Nanobody mutations at a beta-sheet surface of TatB

The surface this nanobody covers is a patch of beta strands and neighbouring loops on the preprotein translocase subunit TatB from Bacillota. It is built mainly from stretches near the two ends of the target sequence, and it mixes aromatic side chains with acidic and basic ones.

Target sequence: MSENKYFIDARGRNCPEPVLLTRKALNSFSGEKIEVAVDSPTARENVIRMVKNKGYKISVEEKEGEYYLTITR

Starting nanobody: EVQLQASGGGLVQAGGSLRLSCAASGSSISDYFMAWYRQSPGKERELVAKSLGARSEYADSVKGRFTISNDAAKNTVDLQMNSLKPEDTAVYYCNAVPRGTPTLFNDGEGVWGQGTQVTVSS

Predicted complex (target, then binder):
């Protein structure tokens, strides 16, 4: 099964960039799935909060200090 | 501009192993998301493995058997294939998608290498 996936690499970005990049993608992306990579717990929680407030579903995978957030409708 | 050359394919019996290698030139693989795809005759090309940093993605059919690895010093990305099955028979392609914010992953994005044939006999 092939799906379009919009990947937002926000690793190494300072607050508030991870949230801003994610919100911009949510507002303009017409695909089915968005994934965001962040490398701080603060960025992880801020993105989760914003996404949930907009009514999206989100799951998180942690690997070696990086957090991969999958956002679906 | 990156150029990709895949190698390491061949004929192997079921249960065997092969290691595919994709040599990159013209640019560093560090600037790309590297992946392996495969295509059997009459079927659509499918993702086998993709390297995203600390995490790699694998097709369900190959999890636990295949491993993707990057070697920035050699400028190569390899696919170690263990416990091979006849259904793994396909042409394997390496792929490089430039890192961006954002990056769109879909069929046809980025640069593709020429394929290398893997044939697994029973």
């Amino acid at each position: 099964m092939s799906e379009n996936k919009y990947f937002i690499d926000a690793r190494g970005r300072n607050c508030p960039e991870p949230v801003l990049l994610t919100r911009k993608a949510l507002n303009s992306f017409s695909g089915e799935k968005i994934e965001v990579a962040v490398d701080s717990p603060t960025a992880r929680e801020n993105v989760i909060r914003m996404v949930k407030n907009k009514g999206y579903k989100i799951s998180v995978e942690e690997k070696e200090g990086e957090y991969y957030l999958t956002i679906t409708r | 501009e990156v150029q990709l050359q895949a190698s390491g394919g061949g004929l192997v019996q079921a249960g065997g192993s092969l290691r595919l290698s994709c040599a990159a030139s013209g640019s560093s693989i560090s600037d790309y998301f590297m992946a392996w795809y495969r295509q059997s005759p009459g079927k659509e090309r499918e993702l086998v493995a993709k390297s995203l940093g600390a995490r790699s993605e694998y097709a369900d059919s190959v999890k636990g058997r295949f491993t993707i690895s990057n070697d920035a010093a050699k400028n190569t990305v390899d696919l170690q294939m263990n416990s091979l099955k006849p259904e793994d028979t396909a042409v394997y392609y390496c792929n490089a998608v430039p890192r961006g914010t954002p990056t769109l992953f879909n069929d046809g994005e980025g640069v593709w290498g020429q394929g290398t044939q893997v044939t697994v006999s029973s």

All structures and binding changes here come from computational prediction, and none has been observed experimentally. Residues are numbered sequentially along each chain, without an antibody numbering scheme. Each variant is made from, and compared with, the best design so far, called the reference. Initially that is the starting nanobody, which cannot be placed on the target with confidence.

Thr103 to Asp, in CDR3, gives an estimated affinity lower than that of the reference. A small hydroxyl side chain becomes a carboxylate, but neither design docks reliably, so there are no contacts to explain the loss.

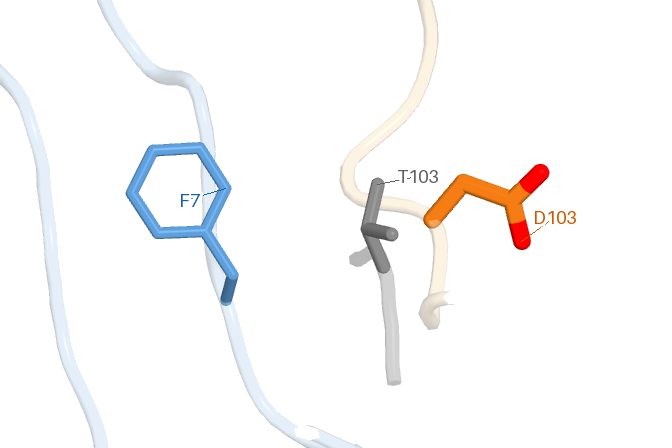
Thr103 to Asp near target Phe7, with the old side chain gray, the new one orange and the target blue. Throughout, dashed lines are the polar contacts of just the one model drawn; the discussion ignores those that don't recur across predictions.

With Leu104 to Gln in CDR3, predicted binding falls. An amide replaces a hydrophobic branch, and since the nanobody's placement stays uncertain, the cost cannot be traced to any target residue.

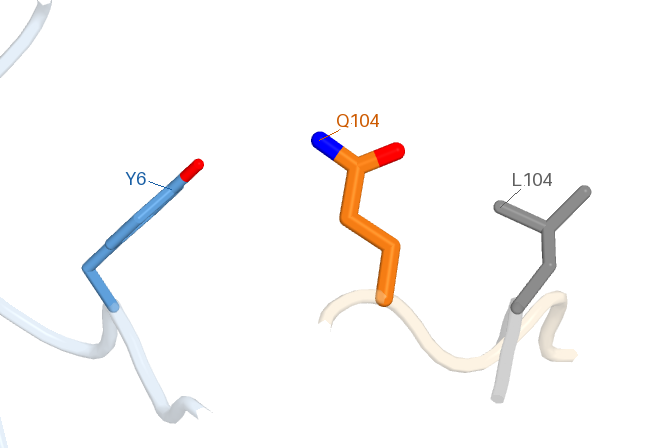
Leu104 to Gln near target Tyr6, with the old binder laid onto the new pose.

Leu52 to Ile, in CDR2, behaves in the model as a poorer binder. The mutation only moves a branch closer to the backbone, and without a trustworthy complex the reason remains open.

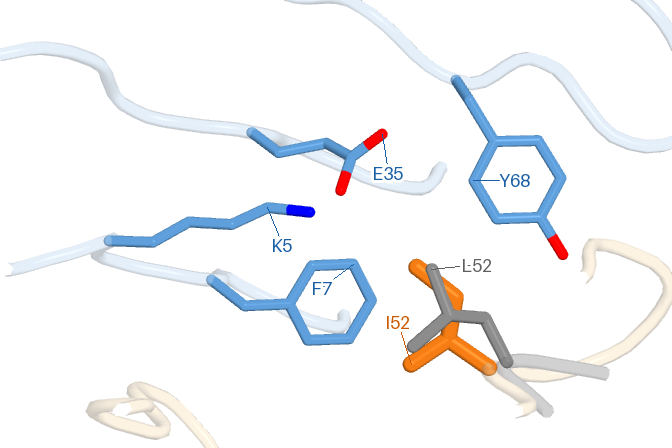
Leu52 to Ile with target Lys5, Phe7, Glu35 and Tyr68.

The Phe105 to Ile variant, altered in CDR3, appears a far stronger binder when modelled with the target. The nanobody now takes up a defined position. Its Ile105 makes a backbone-to-backbone hydrogen bond with target Lys5 and rests against Lys5 and Phe7. A compact aliphatic side chain suits both a lysine's hydrocarbon stem and an aromatic ring, and it may let the backbones approach where phenylalanine is too bulky. This variant becomes the reference.

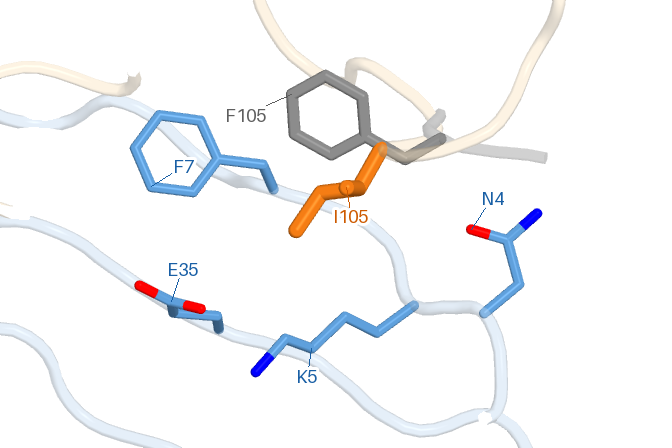
Phe105 to Ile with target Asn4, Lys5, Phe7 and Glu35.

For Thr101 to Val in CDR3, estimated affinity is far below the reference. The threonine lies against target Asp9 and hydrogen bonds to its backbone, whereas the variant has no dependable placement. Valine has nearly the same shape but no hydroxyl, which points to that bond as the likely loss.

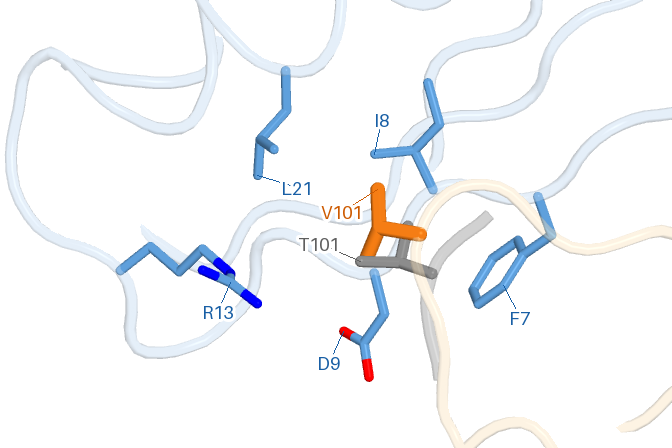
Thr101 to Val with target Phe7, Ile8, Asp9 and Arg13.

With Thr103 to Val, computed binding drops steeply. Binder Thr103 pairs its backbone with that of target Phe7, and after the mutation the docking becomes uncertain. Valine could make the same bond, so this contact alone does not explain the result.

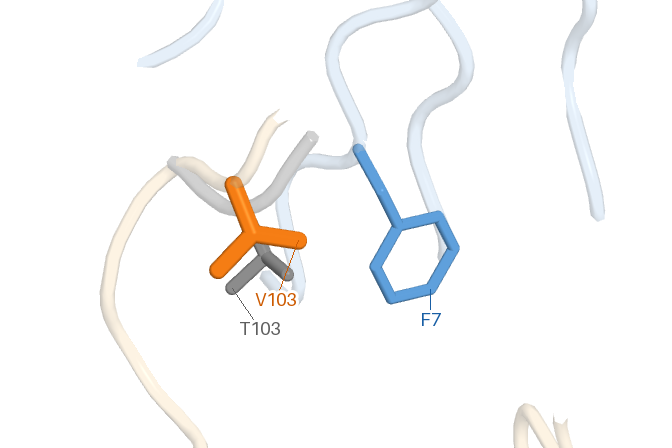
Thr103 to Val beside target Phe7.

Phe33 to Leu, in CDR1, behaves as an improved binder in the prediction. Both side chains touch target Phe7, but the surroundings shift. The backbone of binder Leu52 switches its hydrogen bond from target Arg11 to Tyr68, while binder Ala54 and Pro102 gain contact with target Glu66 and Ile8, respectively. Binder Arg55 leaves target Glu61, and binder Glu57 loses its salt bridge to target Lys5. The smaller leucine plausibly lets the loops settle better on the sheet, and it is carried forward.

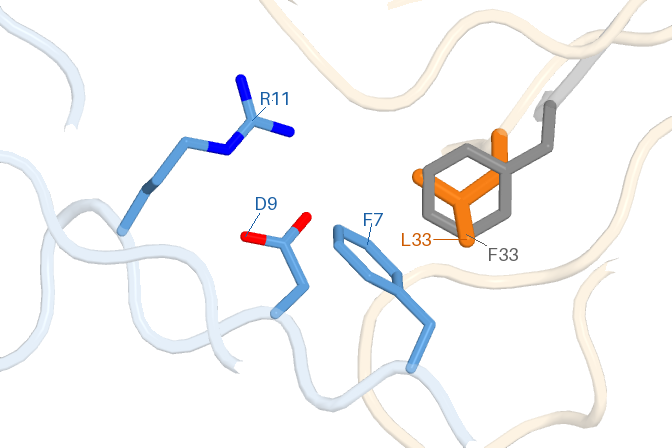
Phe33 to Leu with target Phe7, Asp9 and Arg11.

Modelled in complex, the CDR3 variant Gly100 to Val looks much weaker. The glycine only grazes target Arg13, yet with valine the nanobody has no settled position. Perhaps the loop needs glycine's backbone freedom, or lacks room for a branched side chain.

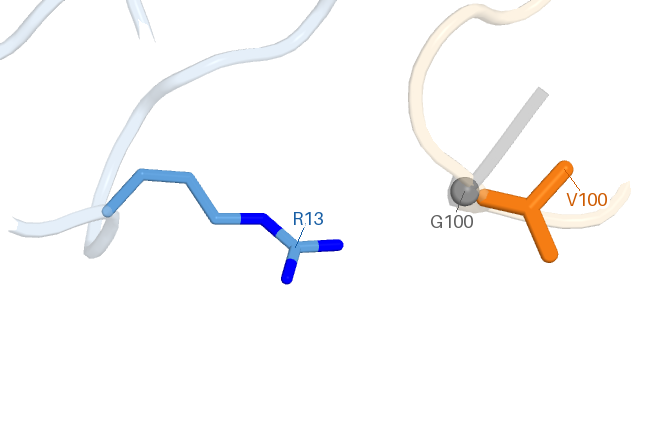
Gly100 to Val beside target Arg13.

Leu104 to Pro has an estimated affinity far lower than the reference. The leucine contacts target Asn4 and Tyr6, while proline keeps only Tyr6, and binder Ile105 and Asn106 lose their backbone hydrogen bonds to Asn4. Binder Ala54 shifts its packing from target Glu66 to Tyr68, and binder Glu57 regains its salt bridge with target Lys5 but approaches the like-charged Glu35. The loosened hold on Asn4 is a likely cause.

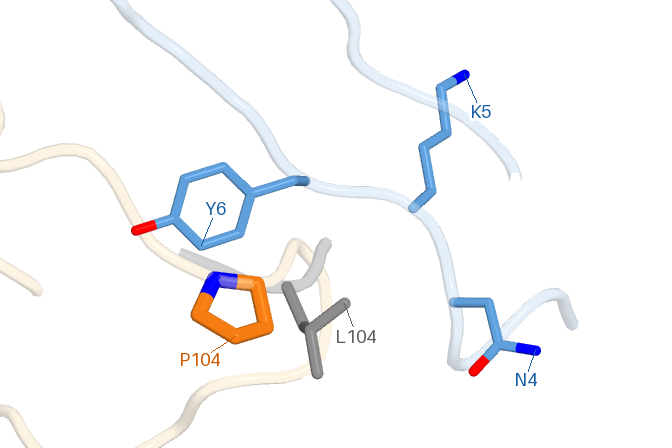
Leu104 to Pro with target Asn4, Lys5 and Tyr6.

With Leu104 to Gly, predicted binding falls sharply. The side chain that reaches target Asn4 and Tyr6 is gone, and no reliable complex remains. Lost packing and a more flexible loop could both contribute.

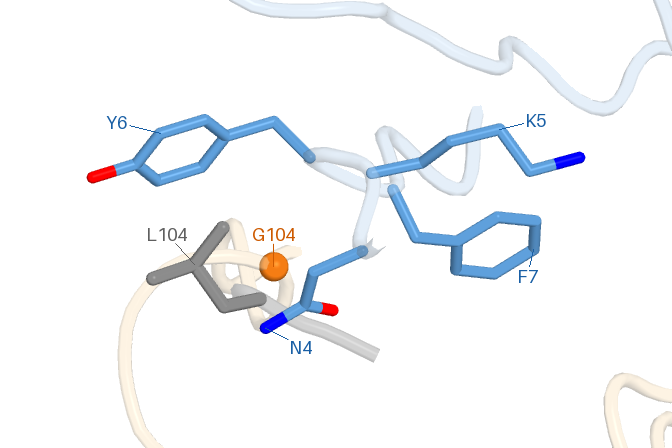
Leu104 to Gly laid onto the earlier design's pose, with target Asn4, Lys5, Tyr6 and Phe7.

Arg55 to Leu, in CDR2, behaves in the model as a severely compromised binder. The arginine forms a salt bridge with target Glu35, lies against Tyr68 and bonds to that tyrosine through its own backbone. Leucine removes a positive charge close to target Lys5, but leaves the docking unresolved. The salt bridge and long reach apparently outweigh that repulsion.

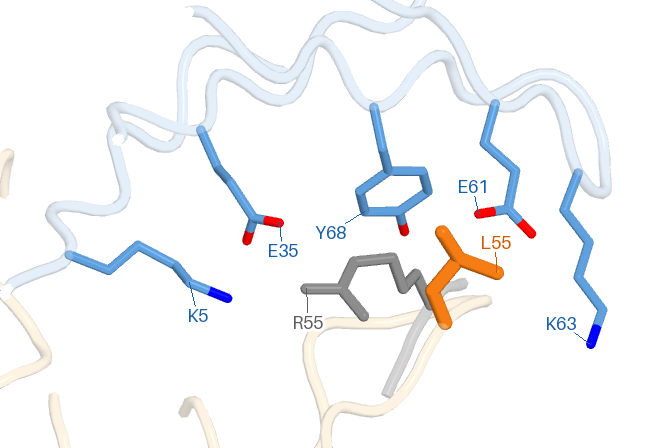
Arg55 to Leu with target Lys5, Glu35 and Tyr68.

The modelled Leu52 to Phe variant seems a far weaker binder. Binder Leu52 sits against target Phe7, with its backbone bonded to target Tyr68, and the variant cannot be placed securely. The ring may be too large here. Together with the earlier isoleucine result, this suggests that shape matters beyond hydrophobicity.

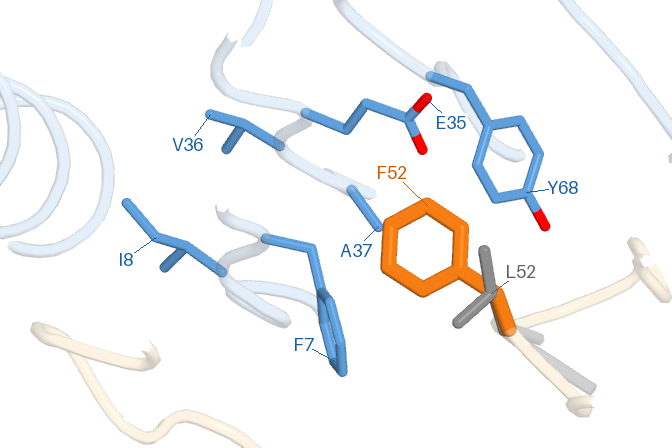
Leu52 to Phe with target Phe7, Glu35, Ala37 and Tyr68.

Ile105 to Gln puts estimated affinity far below the reference. The isoleucine bonds through its backbone to target Asn4 and Lys5 and nestles against Lys5 and Phe7, whereas glutamine yields no convincing arrangement. Since glutamine offers the same backbone groups, its polar side chain is probably a poor match for this patch.

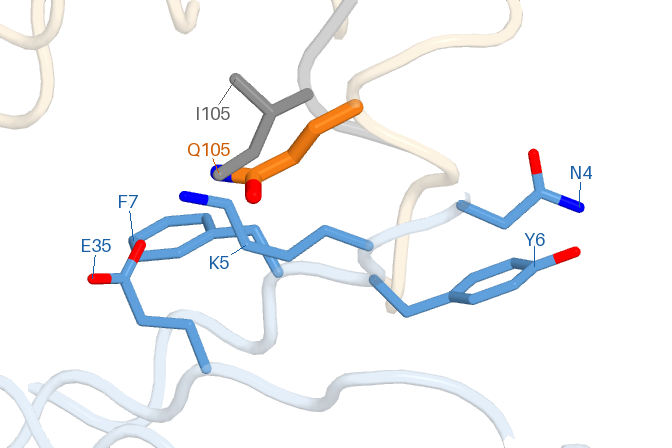
Ile105 to Gln with target Asn4, Lys5, Tyr6 and Phe7.

With Leu104 to Ser, computed binding is greatly reduced. Serine still touches target Tyr6 but loses Asn4. Backbone hydrogen bonds from binder Ile105 to target Asn4 and from binder Arg55 to target Tyr68 disappear, and binder Ala54 trades packing with target Glu66 for Tyr68. Serine lacks proline's backbone restriction, so the common problem at this position appears to be the loss of leucine's hydrophobic bulk.

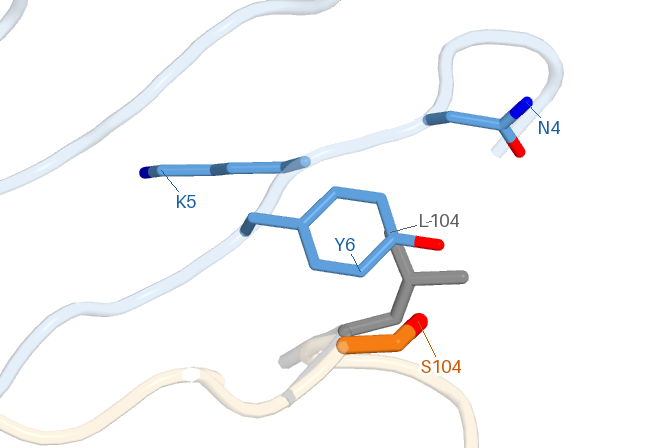
Leu104 to Ser with target Asn4, Lys5 and Tyr6.

Asp107 to Ser, in CDR3, behaves as a better binder in the prediction. The aspartate only brushes target Asn4, serine has no persistent target contact, and binder Asn106 loses its packing against Asn4. These contacts do not explain the gain, which might reflect the removed charge or a change in the loop's preferred shape. The serine joins the reference.

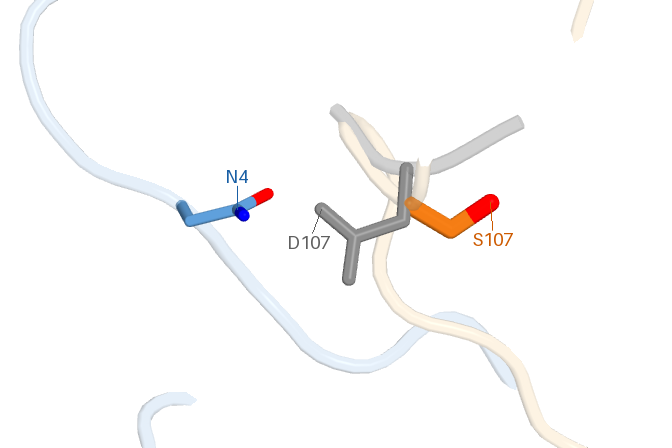
Asp107 to Ser beside target Asn4.

Leu104 to Pro, now modelled alongside Ser107, appears much weaker than this reference. Proline again keeps target Tyr6 and gives up Asn4, and binder Asn106 loses its backbone bond to Asn4. Binder Leu47 and Pro102 also part from target Met1 and Phe29, respectively. Binder Ala54 gains packing with target Tyr68, and binder Glu57 pairs with target Lys5 while nearing Glu35, but these changes seemingly cannot replace the leucine.

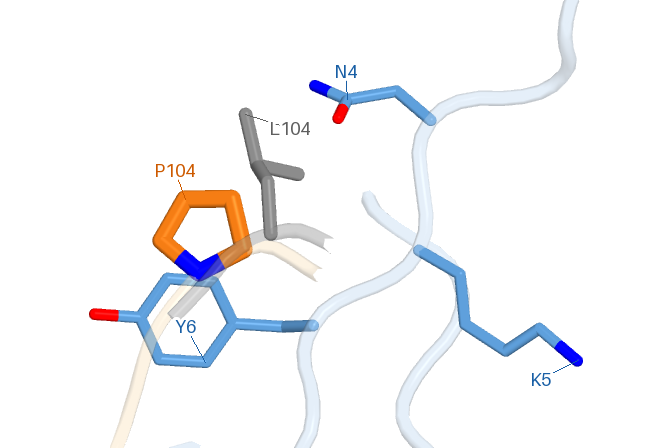
Leu104 to Pro shown with target Asn4, Lys5 and Tyr6.

The best design overall carries Phe33 to Leu, Phe105 to Ile and Asp107 to Ser. It is predicted to bind far better than the starting nanobody, and its interface is modelled with confidence.

Final sequence: EVQLQASGGGLVQAGGSLRLSCAASGSSISDYLMAWYRQSPGKERELVAKSLGARSEYADSVKGRFTISNDAAKNTVDLQMNSLKPEDTAVYYCNAVPRGTPTLINSGEGVWGQGTQVTVSS

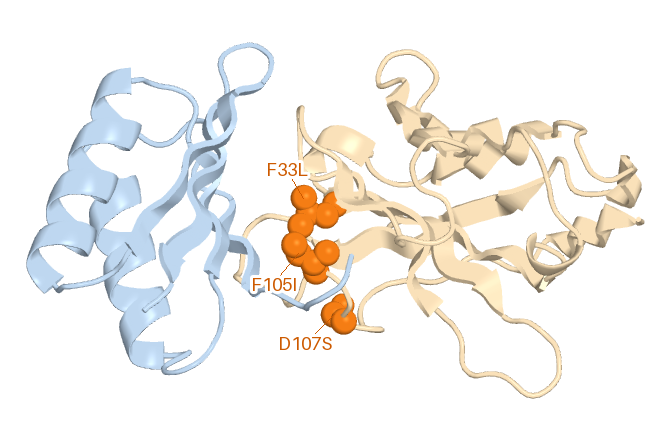
The whole final complex, with the target pale blue, the binder pale orange and the mutated side chains as orange spheres.

What the predictions favor on this target is a CDR3 running along the N-terminal strand, with the backbones of binder Thr103 and Ile105 bonded to target Phe7 and Lys5. Position 105 does best with a compact aliphatic side chain, and 104 with a leucine reaching target Asn4 and Tyr6. Binder Leu33 and Leu52 join Ile105 around target Phe7, and at all three positions the aliphatic residue is preferred to phenylalanine.

Around this centre, binder Arg55 pairs with target Glu35. Binder Arg99 likewise pairs with target Asp9, and framework residues Leu47 and Asp60 meet target Met1, though no variant tests those three. The predictions also favor keeping Gly100 and both threonines at 101 and 103, and prefer serine to aspartate at 107. They argue against extra aromatic bulk around target Phe7, against small, polar or proline replacements at binder position 104, against a polar side chain at 105, and against trading the arginine at 55 for a hydrophobic residue.